# Binding the helices and strand of HypA

The site on HypA, a hydrogenase maturation factor from the Terrabacteria group, poses a mixed chemical problem. A strand offers backbone groups that need hydrogen-bond partners, while nearby helices present greasy side chains among charged ones. An 81-residue minibinder has to suit both surfaces at once.

Target sequence: MHELAVTKSLLDIVLQKKEEMNLEKILSIQLVVGKMQNYEEEWIQRYFEYVSEGTPAEGAKIQIRYLPVSFACKECGTEFEYNVKTDDKILCPSCGNMDCKLLTGREFYIESMEAV

Starting binder: QVVRFLGGGRAVIDFKVPISREKIKKIEKEIEELFEKMVQNGKLKKEEAKLILKAAKKKDPTDEEEELFRLFFEELKKLKQ

Here is the predicted structure of the unmutated complex.
Amino acid sequence: MHELAVTKSLLDIVLQKKEEMNLEKILSIQLVVGKMQNYEEEWIQRYFEYVSEGTPAEGAKIQIRYLPVSFACKECGTEFEYNVKTDDKILCPSCGNMDCKLLTGREFYIESMEAV
Amino acid sequence: QVVRFLGGGRAVIDFKVPISREKIKKIEKEIEELFEKMVQNGKLKKEEAKLILKAAKKKDPTDEEEELFRLFFEELKKLKQ
Repeated sequence: MHELAVTKSLLDIVLQKKEEMNLEKILSIQLVVGKMQNYEEEWIQRYFEYVSEGTPAEGAKIQIRYLPVSFACKECGTEFEYNVKTDDKILCPSCGNMDCKLLTGREFYIESMEAV
Repeated sequence: QVVRFLGGGRAVIDFKVPISREKIKKIEKEIEELFEKMVQNGKLKKEEAKLILKAAKKKDPTDEEEELFRLFFEELKKLKQ
């Protein structure tokens, strides 16, 4: 149900933008998704097809740009990527400090759309 | 926002709009209420509602699961107008 709500929210936003800009049809949507999100292109596209049927967004192609999970060390300021599949601990590679702040990886936003 | 015209009436609109957690939660609640109503009014059996929930998480749902999924989305469209 969460995945359905996510794709319905996406649809509502793009349809509102289409109306604001007095456009006729949405052809494609470009999303930015941080890798901490468990959103895969396959199921987003499938649910979007269902919710968009009969709307001006029907048939629109969903294109996703994934962003890595990254941190900044609070002690020394080193910025580094974190692999959610293989890494066990959040450790600064320069100083070994564990007190790091998240920089990227939680993103979920519409970057752009193509419309007529 | 930036608009780039591609010719032939096509445009690309750059607008960097976050997808709100509050909006997602509201829609999630509405979807749950729809399931309850469909079971109450006999459009779905309770077992069928469980199959729809499982099918939404599957990579390869069965033909039966897909048909139930389509039935649910048709009802969802009606409630949002």

Every structure and outcome here is computed rather than measured, so the effects on binding may be mistaken. Swaps are always in the binder, and each design is compared with the working design, the best so far.

## 1. Q1Y, R10F, P61D

Q: How does the starting binder respond to Q1Y, R10F and P61D?

A: The design scores below it. Binder R10, on the second strand, lies against target L27 and V116 and forms a salt bridge with target E114. Phenylalanine merely leans on that glutamate. New contacts, from binder Y1 to target M21 and binder D61 to target R46, apparently fail to compensate.

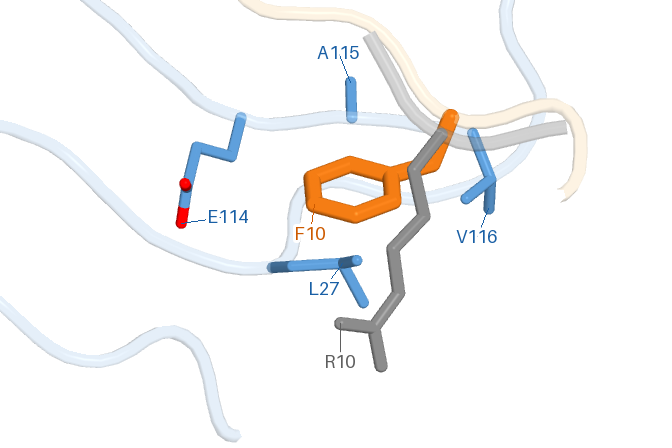
R10F beside target L27, E114 and V116, with the old side chain gray, the new one orange and target residues blue. These views use one predicted model apiece and draw its polar contacts as dashes; the discussion ignores those that don't recur across predictions.

## 2. A56S, R70Q, F73G

Q: What follows from A56S, R70Q and F73G?

A: The predicted effect is neutral. Serine in the second helix adds hydrogen bonds to target R46 and Y47. In the third helix, glutamine leaves target Y50, and glycine gives up a ring's contact with target L4, Y50 and V51. Gains and losses may cancel.

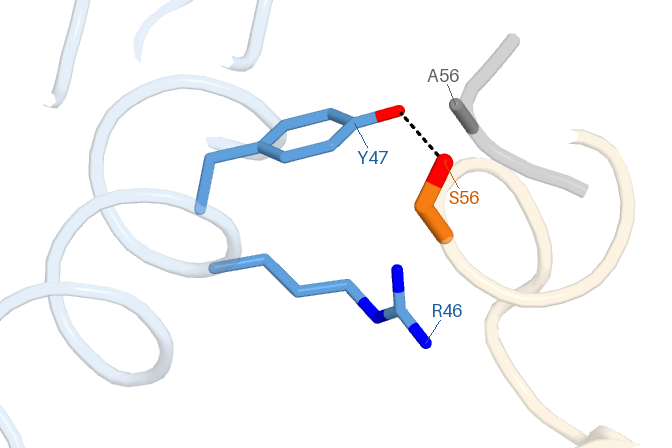
A56S with target R46 and Y47.

## 3. L6N, K16N, E28Q

Q: What do the amides of L6N, K16N and E28Q do?

A: The design scores level with the working design. Binder N16 loses lysine's contact with target Y109 but keeps the backbone hydrogen bonds to target I110 and E111, which may matter more. Binder Q28 drops a hydrogen bond to target H2, and position 6 stays peripheral.

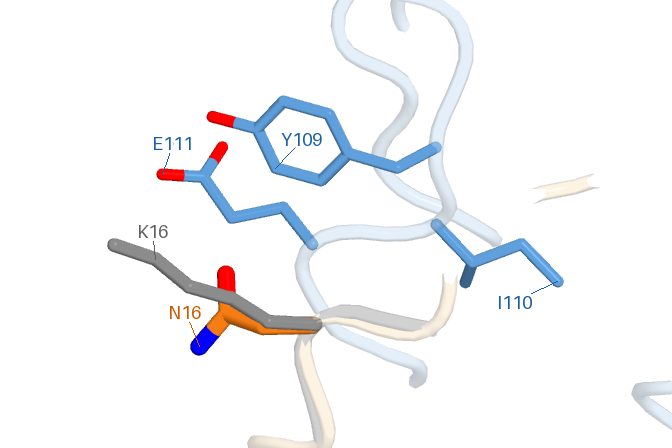
K16N with target Y109, I110 and E111.

## 4. I13P, I24G, E74R

Q: How do I13P, I24G and E74R fare?

A: The calculation strongly disfavors them, and no reliable bound arrangement emerges, so explanations rest on the old contacts. Binder I13 pairs backbones with target M113, and proline lacks the amide hydrogen used in strand pairing. Glycine may weaken the first helix and removes the side chain covering target A5, V6 and F108. Any benefit from reversing the charge near target E53 is hidden.

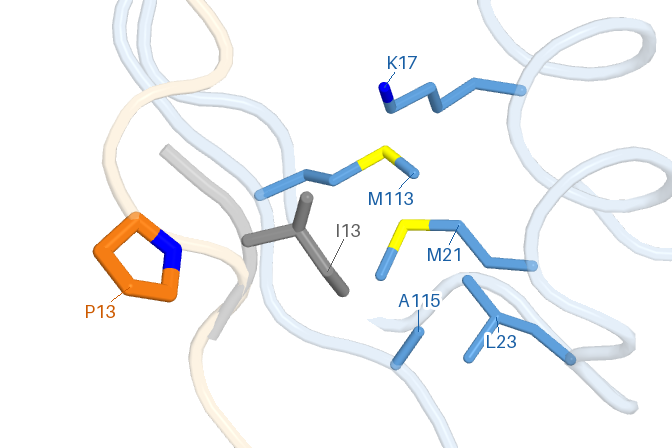
I13P with target M21, L23 and M113.

## 5. R10H, D14R, I19Y

Q: What is the effect of R10H, D14R and I19Y?

A: They are predicted to destabilize the complex. Binder I19, in a loop, nestles among target L10, I13, F108 and I110. Tyrosine abandons this hydrophobic cluster and the backbone bond to F108, instead hydrogen-bonding to target H2. Binder H10 also loses the bridge to target E114, so the cost may be shared. Position 14 remains marginal.

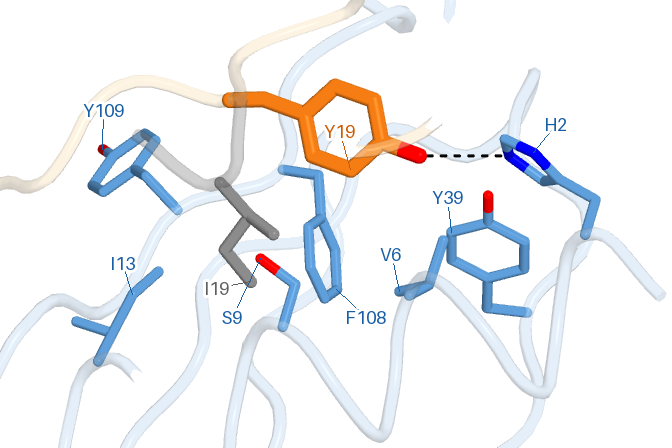
I19Y with target H2, I13 and F108.

## 6. V3I, A56F, F69W

Q: What happens with the larger side chains of V3I, A56F and F69W?

A: The calculation is indifferent. Binder I3 reaches target M21, binder F56 spreads onto target M1 and L4, and binder W69 extends to target R46. There seems to be room, but the extra contact brings no predicted gain.

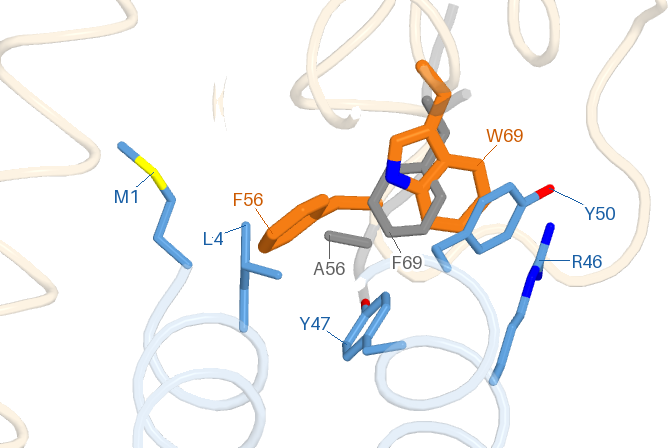
A56F and F69W with target M1, L4, R46, Y47 and Y50.

## 7. D14T, V17A

Q: How do D14T and V17A compare with the working design?

A: They score above it, and both are carried forward. The contacts do not explain why: binder residue 14 still only grazes target E111 and S112, and binder residue 17 keeps its backbone bond to target I110. Threonine suits strands and removes a negative charge near a glutamate, which may help, but neither swap is tested alone.

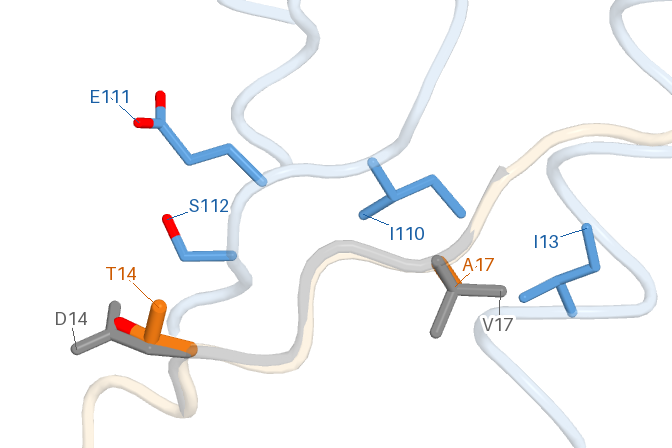
V17A and D14T with target I110, E111 and S112.

## 8. G9N, V12I

Q: What comes of G9N and V12I?

A: No change in stability is predicted. Binder N9 stays at the fringe, near target A115 and V116. Binder I12 rests against target E114 as valine does, and both side chains are branched and suit a strand.

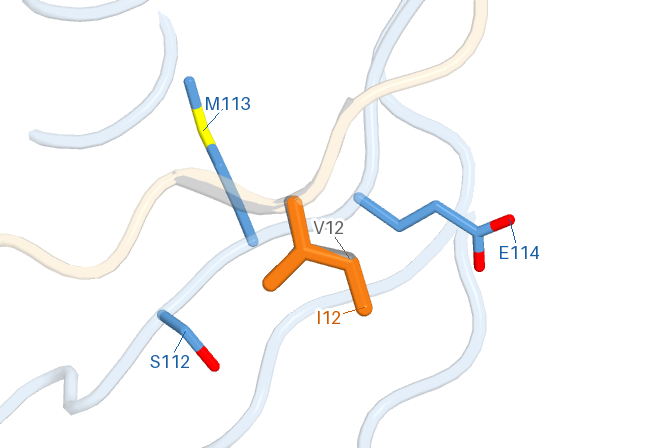
V12I with target S112, M113 and E114.

## 9. I19Y, I27F

Q: What does pairing I19Y with I27F do?

A: The predicted effect is strongly negative. Binder F27 keeps isoleucine's partners on the target helix, A5, K8 and S9. Binder Y19 touches target F108 but loses the backbone bond and the rest of the cluster. Both designs with this tyrosine displace it, suggesting that its bulky, polar-tipped ring fits poorly, though neither isolates it.

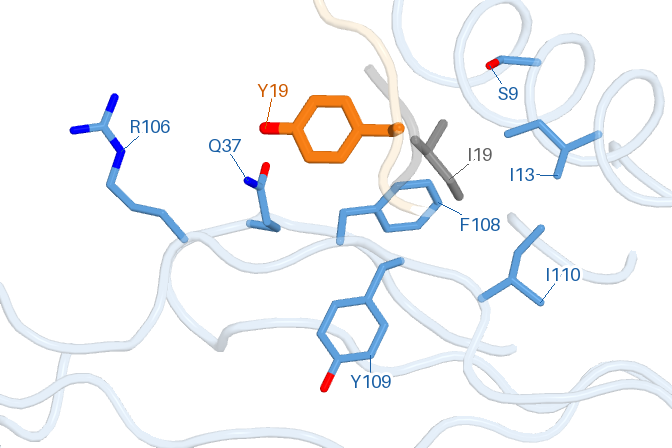
I19Y with target I13, F108 and I110.

## 10. V12I, I19V

Q: How does the complex respond to V12I with I19V?

A: It scores about the same. Binder V19 loses target L10 and I110, but keeps target I13 and the backbone bond to F108, and gains target S9. A small branched side chain seems to preserve the loop's placement. Binder I12 again lies against target E114.

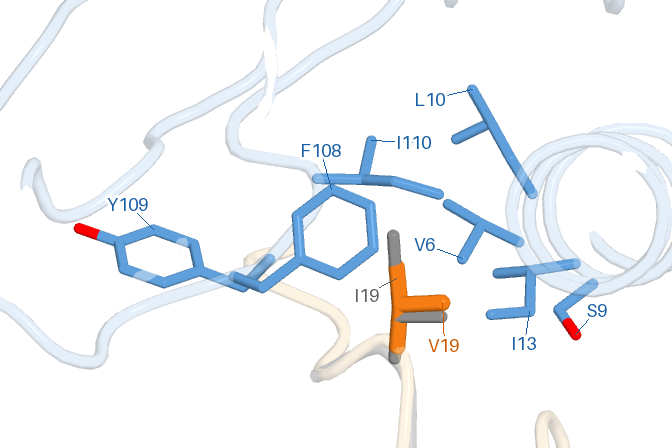
I19V with target S9, L10, I13, F108 and I110.

## 11. I31M, D60H

Q: What results from I31M and D60H?

A: The calculation has no preference. In the first helix, flexible methionine trades target M1 for K8 while keeping the hydrophobic contact with target L4 and A5. Binder H60, in a loop, only skims target E42 and W43.

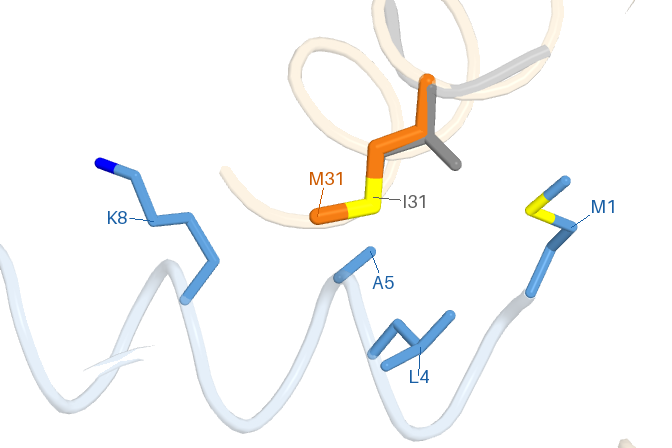
I31M with target M1, L4, A5 and K8.

## 12. I19V, K58R, P61L

Q: How does I19V fare alongside K58R and P61L?

A: The predicted effect is negligible. Binder V19 again holds target I13 and F108. Binder R58 keeps a bond to target R46 through its backbone, which needs no particular side chain, and binder L61 stays at the margin.

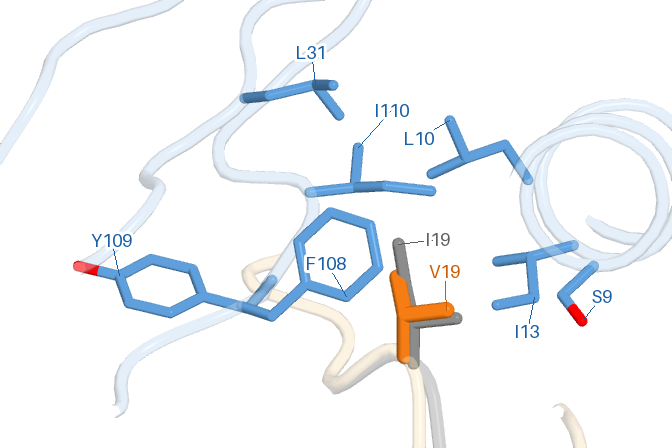
I19V with target I13, F108 and I110.

## 13. R10N, K23L, I27Y

Q: What do R10N, K23L and I27Y change?

A: The design ties with the working design. Binder residues 10 and 23 lose their salt bridges to target E114 and D12. However, binder N10 hydrogen-bonds to E114, binder Y27 hydrogen-bonds to D12, and binder L23 meets target I13. Neutral partners may be enough for these carboxylates. The tolerated ring at 27 also points toward I19Y as the main problem in design 9.

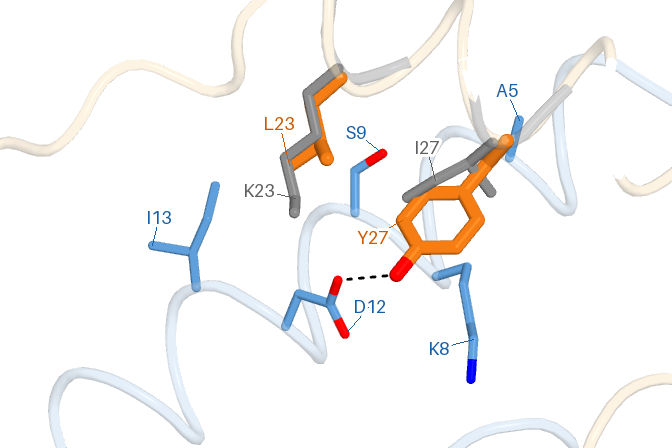
I27Y and K23L with target S9, D12 and I13.

## 14. K58R, P61L

Q: What do K58R and P61L do by themselves?

A: They leave predicted stability about where it is. Binder R58 now has no lasting target contact, and binder L61 only brushes target R46 and Y50. The backbone bond from 58 to R46 appears dispensable.

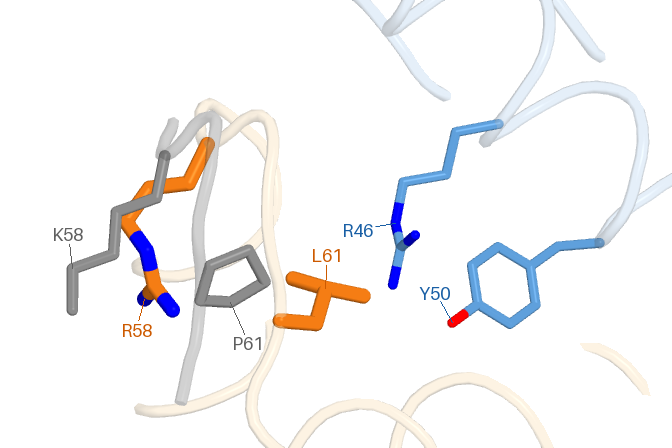
K58R and P61L with target R46 and Y50.

## 15. K58R, F69I, K77R

Q: What happens when K58R joins F69I and K77R?

A: The combination is predicted to stabilize the complex and becomes the working design. Binder R77 keeps lysine's salt bridge with target E53 and adds a hydrogen bond to the backbone of target Y50, as arginine's broad guanidinium group allows. Binder I69 keeps Y50 but releases target Y47, which now bonds to the backbone of binder L53. Since K58R appears in neutral designs, the third-helix swaps are likelier contributors, though they cannot be separated.

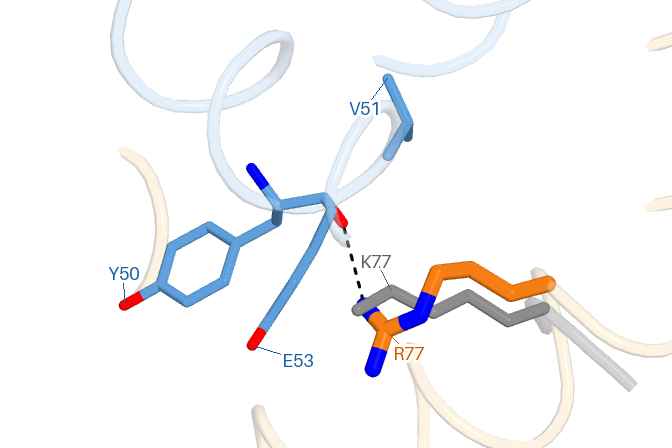
K77R with target Y50, V51 and E53.

## 16. P18E, I31M, P61L

Q: What is the outcome of P18E, I31M and P61L?

A: The calculation disfavors them. Binder M31 adds target K8, and positions 18 and 61 stay peripheral, but binder K16 loses its backbone bond to target E111. The other swaps are tolerated in earlier designs, so suspicion falls on P18E, which may loosen a loop that proline stiffens.

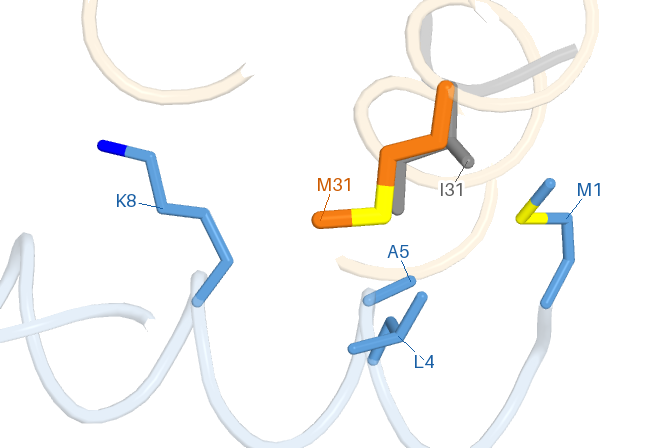
I31M with target M1, L4, A5 and K8.

## 17. I13Y, I27D, A56R

Q: How do I13Y, I27D and A56R perform?

A: They score below the working design. Binder D27 hydrogen-bonds to target S9, but gives up hydrophobic contact and sits near the like-charged target D12. Binder Y13 keeps its backbone bond to target M113 while its side chain shifts toward A115, and binder K16 loses its backbone pairing. Binder R56 withdraws from target Y47 and Y50. Any of these could contribute.

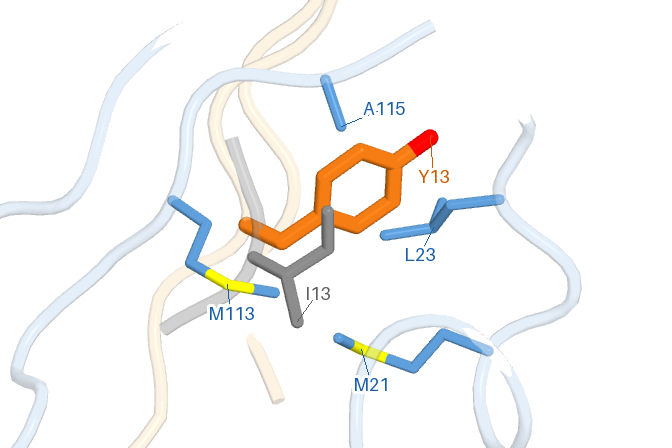
I13Y with target M21, L23, M113 and A115.

## 18. A11Y, K59E, R77H

Q: What is the net effect of A11Y, K59E and R77H?

A: It is predicted to be neutral. Binder H77 loses arginine's bonds to target Y50 and E53. Meanwhile, binder E59 gains a salt bridge with target R46, and binder Y11 reaches target L23. Either the gains offset the loss, or arginine at 77 matters less than its contacts suggest.

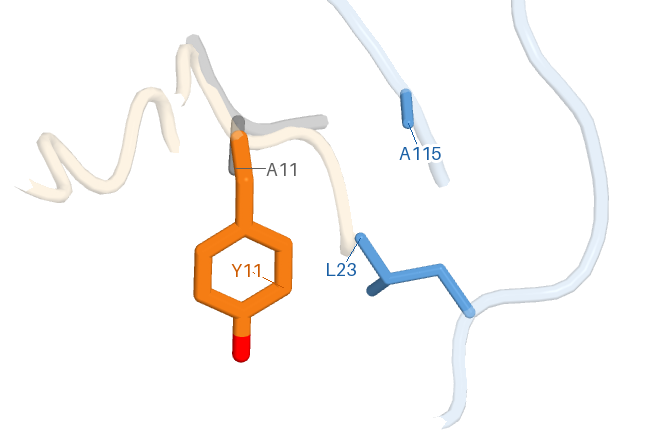
A11Y with target L23 and A115.

## 19. A11V, E32S

Q: Where do A11V and E32S leave the design?

A: It scores on a par with the working design. Binder V11 adds contact with target L23 and keeps its backbone bond to target A115, while the shorter binder S32 mostly lets go of target M1. Position 11 seems to accept varied side chains.

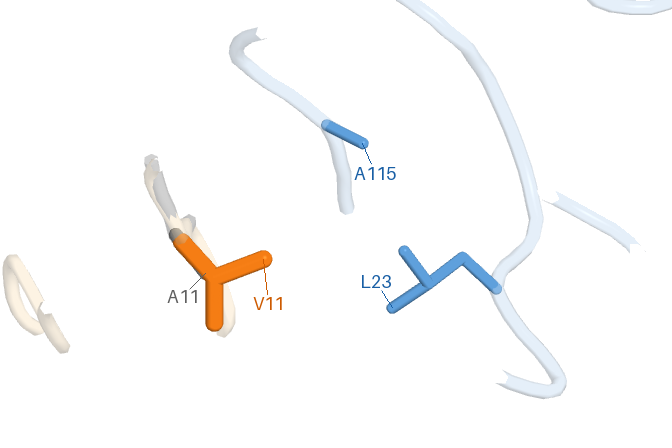
A11V with target L23 and A115.

## The resulting binder

Design 15 is the best overall, carrying D14T, V17A, K58R, F69I and K77R. It scores far above the starting binder, and its interface is predicted with confidence.

Final binder: QVVRFLGGGRAVITFKAPISREKIKKIEKEIEELFEKMVQNGKLKKEEAKLILKAAKRKDPTDEEEELIRLFFEELRKLKQ

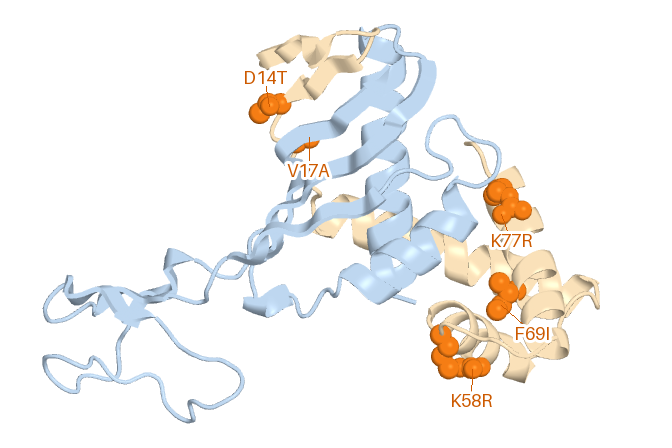
The whole final complex, with the target pale blue, the binder pale orange and side chains that differ from the start as orange spheres.

## What HypA wants from a binder

The predictions favor backbone pairing from binder positions 11, 13 and 15–17 to the target stretch from I110 to A115. Binder I13 and F15 add hydrophobic cover, and the favored sequence has threonine at 14 and alanine at 17. Position 19 suits isoleucine or valine against target I13 and F108.

Against the target's first helix, the modelled interface uses hydrophobic side chains at binder 24, 27 and 31, with room for a ring at 27. Near target Y50 and E53, the calculation favors isoleucine at binder 69 together with arginine at 77. Target E114 and D12 appear content with either salt bridges or neutral hydrogen bonds.

The changes to avoid, each inferred from disfavored combinations, are tyrosine at binder 19, proline or tyrosine at 13, glycine at 24, aspartate at 27, glutamate at 18, and rings at 10 that leave target E114 without a polar partner. Extra bulk at the edges brings no predicted gain.